The starting design is a 90-residue minibinder that rests two helices against an MmcQ-like protein from Bacteroidota.

Target sequence: MDIELFRDFCLSFPAVTEGLPFGEDTLVFKVEGKMFALINLNKADSFNVKCDPEKAIELREKYDCVKAGYHMNKKHWNTIYFGGINTEFEISLTQKQLKDWIRHSYQLVVSKLPKKIRTELYTELEKMNSES

Starting sequence: GIADDAPEEADESLLFLQSLNKRLLAELRAYEANRGGVTPAQIANLRRRVKRHERLVREYARALPGRPAFKALHKKAKKLLARFRGFAGD

Co-folded model of the target and the binder:
Amino acid sequence: MDIELFRDFCLSFPAVTEGLPFGEDTLVFKVEGKMFALINLNKADSFNVKCDPEKAIELREKYDCVKAGYHMNKKHWNTIYFGGINTEFEISLTQKQLKDWIRHSYQLVVSKLPKKIRTELYTELEKMNSES
Amino acid sequence: GIADDAPEEADESLLFLQSLNKRLLAELRAYEANRGGVTPAQIANLRRRVKRHERLVREYARALPGRPAFKALHKKAKKLLARFRGFAGD
């Protein structure tokens, strides 16, 4: 995983926008104006994603490279240290696992949208999965 | 823009910017404690980030006047910028 792959994967979901709401050092991905993923462009050794609170605790206990959200609400956000220049964490994560956690964050945010919008986005997601 | 953010999104932005203010202040304090070890490049980098932070927080406070916490954070960001300028001789 690197910045380019992370960005491309986040943008592959329906109705995703990217921006720099906190300055040029942090790339933020949103769906319907709600953040679901962030990455620091200077270090590029970790990203933040939303997670179901109970699952977030389980993941932090299971994986040394999963920590409570940095700069974010620690109940709802995890920071995933996937590697980089100076990681002290044991890295045992696969690209599929990282992508699954990003997808979970997107779906969690979408699940709380108004029904009409949620239904449209789920339909688009189903089309993407069947065409891949 | 900022004014179009949902209420929950504004709360998450506030938390991020509050945390960033604390981090920038901690970096400035570390530079103050080791002035002789701080390079011109480090000073220039911190200048850029502190100035941008104050500007962004100001824009949030102006865009979301119903959220007094952004105005309070802007006061802190202004103090941080003033302290940085004193340190850098700006």
């Amino acid at each position: 995983m690197d910045i380019e792959l992370f960005r491309d994967f986040c943008l592959s979901f329906p109705a995703v926008t990217e921006g720099l709401p906190f300055g040029e050092d942090t790339l933020v991905f949103k769906v319907e104006g709600k953040m679901f993923a962030l990455i620091n462009l200077n270090k590029a050794d970790s990203f933040n994603v939303k997670c179901d609170p109970e699952k977030a605790i389980e993941l932090r206990e299971k994986y040394d490279c999963v920590k409570a959200g940095y700069h974010m609400n620690k109940k709802h956000w995890n920071t995933i240290y996937f590697g980089g220049i100076n990681t002290e964490f044991e890295i045992s994560l696969t690209q599929k696992q990282l992508k699954d956690w990003i997808r979970h964050s997107y779906q969690l945010v979408v699940s709380k949208l108004p029904k009409k919008i949620r239904t449209e986005l789920y339909t688009e997601l189903e089309k993407m999965n069947s065409e891949s | 823009g900022i004014a179009d953010d949902a209420p929950e999104e504004a709360d998450e932005s506030l938390l991020f910017l509050q945390s960033l203010n604390k981090r920038l202040l901690a970096e400035l304090r570390a530079y103050e404690a080791n002035r002789g070890g701080v390079t011109p490049a480090q000073i220039a980098n911190l200048r850029r980030r502190v100035k941008r932070h104050e500007r962004l927080v100001r824009e949030y406070a102006r865009a979301l006047p119903g959220r007094p916490a952004f105005k309070a954070l802007h006061k802190k960001a202004k103090k941080l910028l003033a302290r940085f300028r004193g340190f850098a001789g700006d």

All structures and effects described here are computed predictions, and no binding was measured.

On binder helix 1, F16 sits among target F22, T26, L38, H71 and M72, while E8 and E12 form salt bridges with target K34 and K50, respectively. Helix 2 lies along the target loop running from P21 to D25, whose F22 is flanked by binder S13, L17 and L56. Each variant is made from, and compared with, the running best, initially this design.

Following Y60F, the binder is predicted to hold the target less tightly. Y60, on helix 2, only grazes target P21 and F22, yet without its hydroxyl the binder cannot be placed reliably. A polar group may be useful beside this loop, though such slight contact does not establish that.

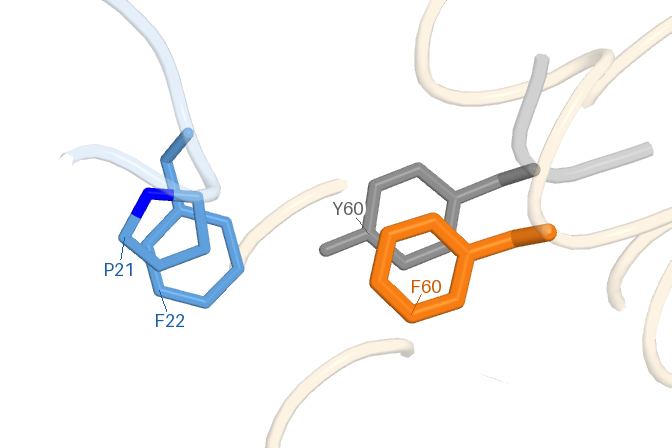
Y60F beside target P21 and F22, with the old side chain in gray, the new one in orange and target residues in blue. These views use one predicted model apiece and draw its polar contacts as dashes; the description keeps to bonds found in a majority of the models.

By the model's reckoning, the F16L variant is a weaker binder than the running best. The phenylalanine ring reaches target F22, T26, L38, H71 and M72, whereas the leucine variant has no dependable docked position. A smaller, nonaromatic side chain probably fills this largely hydrophobic pocket less well.

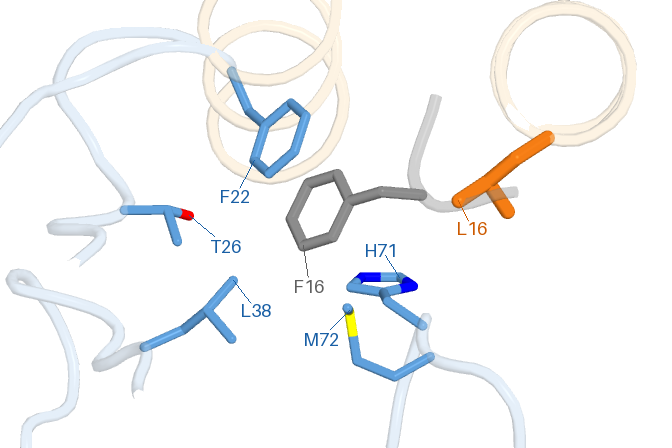
F16L laid onto the earlier design's pose, with target F22, T26, L38, H71 and M72.

S13P is likely a setback. S13 lies against target F22, and with proline the binder's placement becomes uncertain. Proline lacks a backbone amide hydrogen and may distort helix 1, besides changing the fit against the ring.

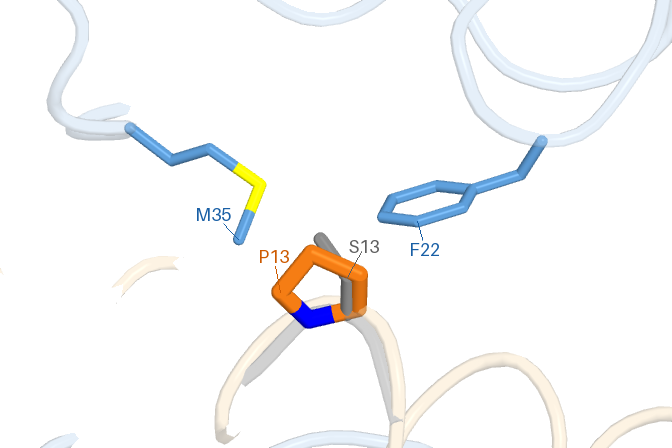
S13P laid onto the earlier design's pose, with target F22 and M35.

Modeling suggests that, upon S13I, the binder loses affinity for the target. Isoleucine offers target F22 a more hydrophobic neighbor than serine, but no convincing complex emerges. Its branched side chain may be too bulky here.

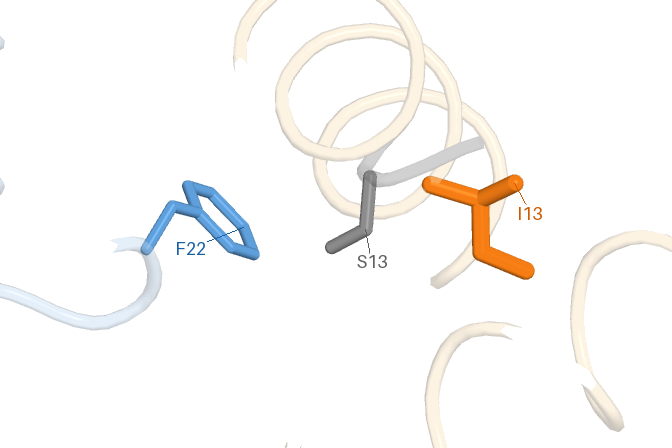
S13I beside target F22.

With L17H, the binder is expected to bind less tightly. L17 gives target F22 a nonpolar contact from helix 1, and the histidine variant's binding mode is unresolved. The polar imidazole is plausibly a poorer partner for that ring.

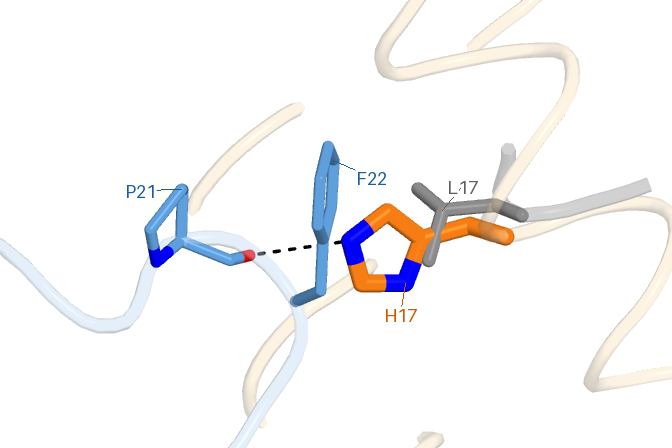
L17H near target P21 and F22.

The model rates the R48Y variant about as good a binder as the running best. On helix 2, a salt bridge to target E24 becomes a hydrogen bond. Binder R52 leaves target G23 and pairs with D25, while binder Y60 gains a hydrogen bond to the target's P21 backbone. These changes appear to cancel, and R48 stays.

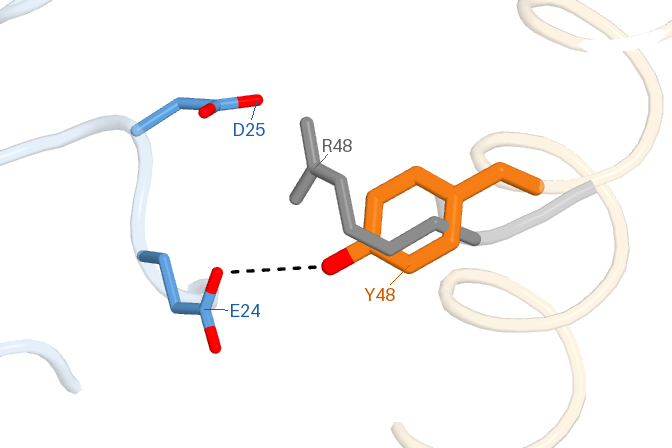
R48Y with target E24 and D25.

S13N is likely a step backward. The serine's contact with target F22 gives way to a complex too uncertain to interpret. Since proline, isoleucine and asparagine all fare worse despite their different chemistry, serine's small size may be what suits this position.

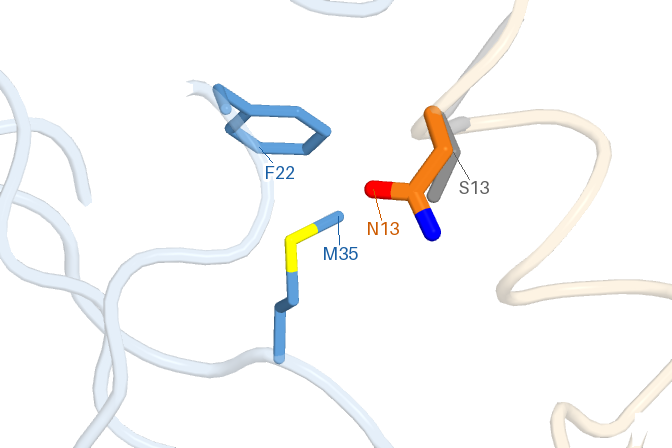
S13N laid onto the earlier design's pose, with target F22 and M35.

Upon R52D, modeling indicates a large gain in affinity. R52, on helix 2, lies against target G23 and E24, whereas aspartate puts a negative charge near E24, which would ordinarily be unfavorable. The contacts do not explain the gain, although a shorter side chain might let the loop settle more comfortably. This variant becomes the running best.

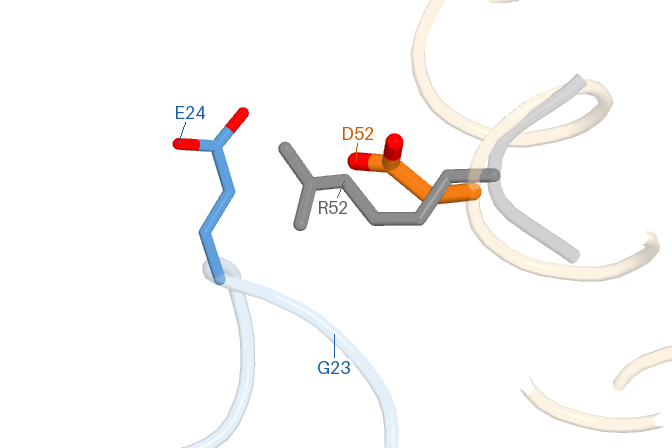
R52D beside target G23 and E24.

Following S19L, the binder is predicted to bind far less tightly. S19, on helix 1, touches target H71 and hydrogen bonds to it. With leucine the binder docks differently, and this residue meets target E24 and L41 instead. Losing the hydroxyl, adding bulk, or both may disfavor the original arrangement.

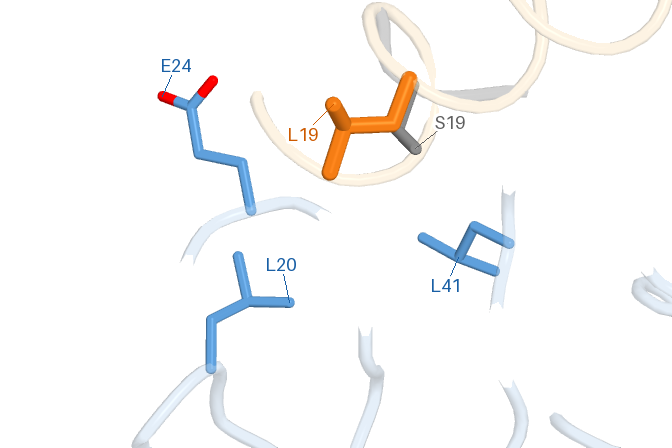
S19L with the old binder laid onto the new pose, showing target L20, E24 and L41.

By the model's estimate, the L56H variant binds about as well as the running best. Leucine on helix 2 contacts target F22. Histidine extends that contact to P21 and G23 and hydrogen bonds to the backbone of target L20, while binder D52 gains a hydrogen bond to the target's E24 backbone. The cost of burying a polar ring may offset these additions, and the mutation is not kept.

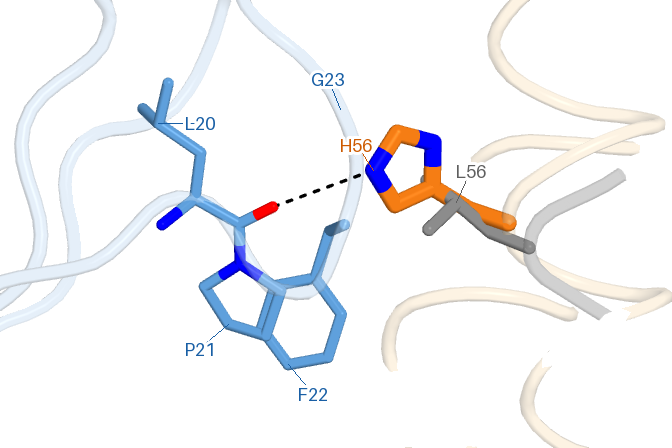
L56H with target L20, P21, F22 and G23.

R23D is likely an improvement. Arginine on helix 1 simply leans on target H71, whereas aspartate hydrogen bonds to both Y70 and H71. A short acceptor seems better matched to this loop's polar groups, and R23D joins R52D in the running best.

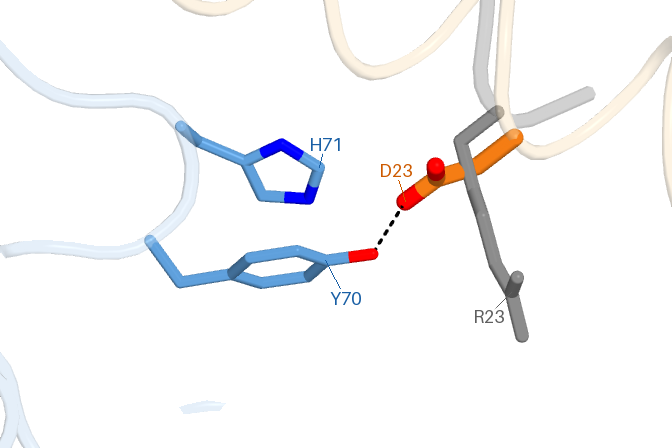
R23D with target Y70 and H71.

Modeling suggests that E12I costs the binder affinity. The glutamate forms a salt bridge with target K50, hydrogen bonds to W77 and nestles against M35 and W77. Isoleucine keeps only the M35 contact, and binder E9 also stops packing against that methionine. The site appears to need a carboxylate as well as nonpolar contact.

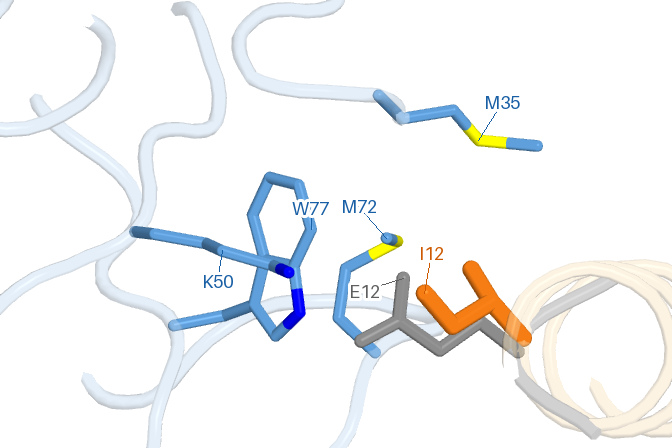
E12I with target M35, K50, M72 and W77.

After L56V, the binder is expected to bind more tightly. Valine preserves the contact with target F22, and binder D52 now fits against target G23 and E24 and hydrogen bonds to the E24 backbone, although binder E9 loses its packing with target M35. The smaller nonpolar residue may let helix 2 approach the loop without histidine's burial cost. L56V is carried forward.

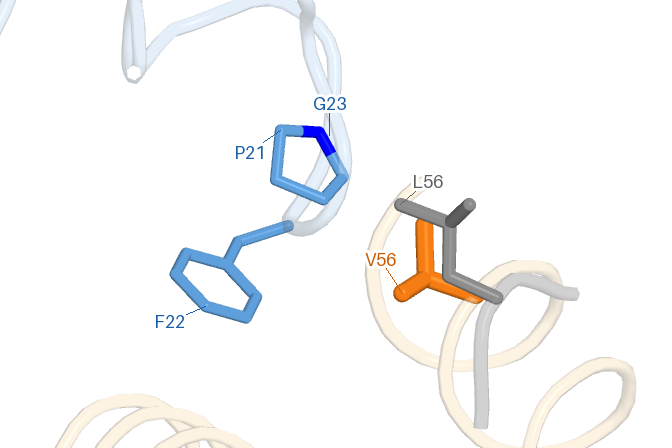
L56V beside target P21, F22 and G23.

As modeled, the L20A variant is about as good a binder as the running best. Binder L20, on helix 1, only brushes target F22 and H71. Alanine stays marginally in touch with H71, while binder D23 loses its hydrogen bond to that histidine. The leucine seems to contribute little directly, but it is retained.

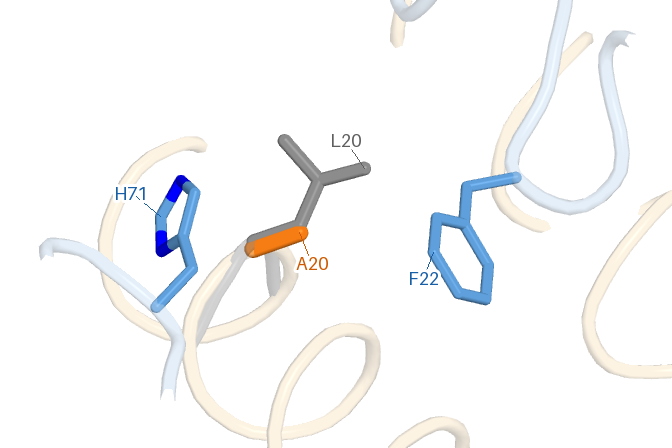
L20A near target F22 and H71.

R49K is likely a wash. Either side chain carries a positive charge on helix 2 and scarcely reaches target D25, which fits a peripheral role. Binder R48 gains some packing against target E24, but the running best is unchanged.

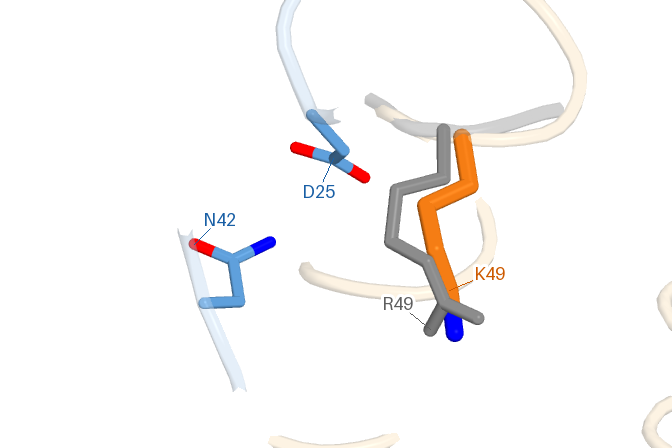
R49K with target D25 and N42.

Upon F16S, modeling points to a large loss of affinity. Serine keeps contact with target F22 and hydrogen bonds to the H71 backbone, but gives up the ring's packing against T26, L38, H71 and M72. Binder E12 also loses its packing with target W77, and binder S19 its hydrogen bond to target H71. Together with F16L, this suggests that a large ring here seats the surrounding helix.

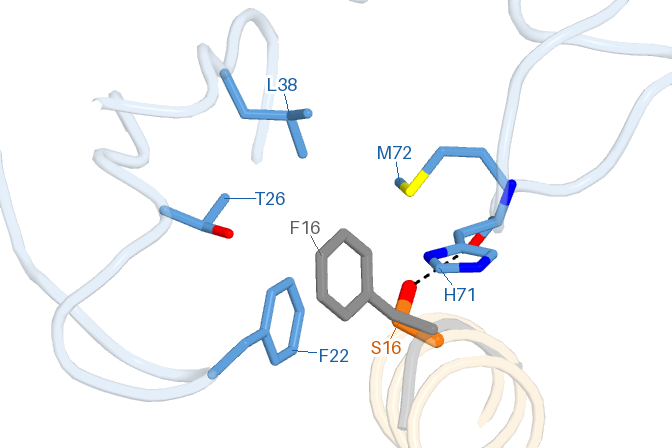
F16S among target F22, T26, L38, H71 and M72.

Following L15I, the binder is predicted to bind about as tightly as the running best. Leucine on helix 1 touches target M72 and N73, while isoleucine reaches only M72, and binder D23 gains packing against target H71. The contact with target N73 seems dispensable or compensated, and the mutation is not adopted.

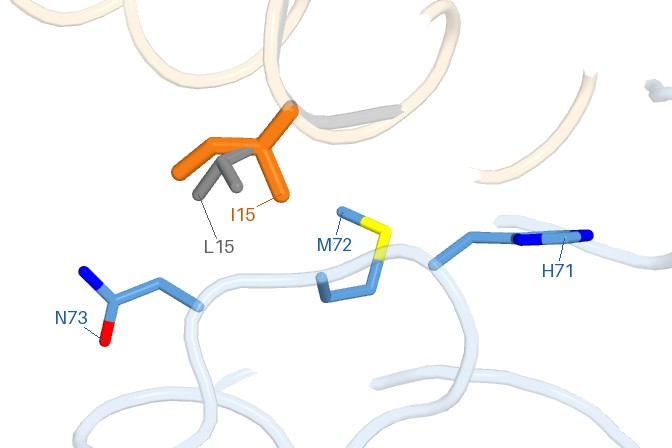
L15I with target H71, M72 and N73.

The best design overall is R23D/R52D/L56V, which has a confidently modeled interface and is predicted to bind far better than the start.

Final sequence: GIADDAPEEADESLLFLQSLNKDLLAELRAYEANRGGVTPAQIANLRRRVKDHERVVREYARALPGRPAFKALHKKAKKLLARFRGFAGD

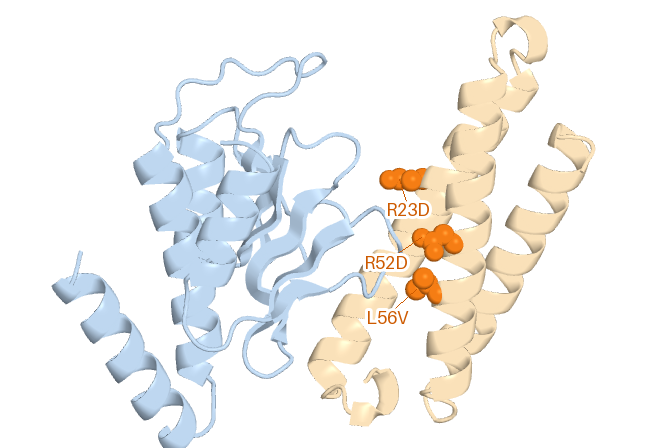
The final complex, with the target in pale blue, the binder in pale orange and the R23D/R52D/L56V side chains as orange spheres.

For this target, the predictions favor an aromatic anchor at binder position 16, filling the pocket formed by target F22, T26, L38, H71 and M72. Around target F22, they favor a small serine at binder position 13, leucine at 17, a compact valine at 56 and tyrosine over phenylalanine at 60. Polar contacts flank this core: binder E12 engages target K50 and W77, binder S19 meets target H71, and binder D23 meets target Y70 and H71. At binder position 52, aspartate is strongly preferred to arginine despite the acidic loop nearby, so charge matching alone is a poor guide. Binder positions 15, 20, 48 and 49 tolerate the substitutions tried. The predictions argue against shrinking binder F16, putting proline or larger residues at 13, placing histidine at 17, or exchanging the polar groups at 12 and 19 for hydrophobic ones.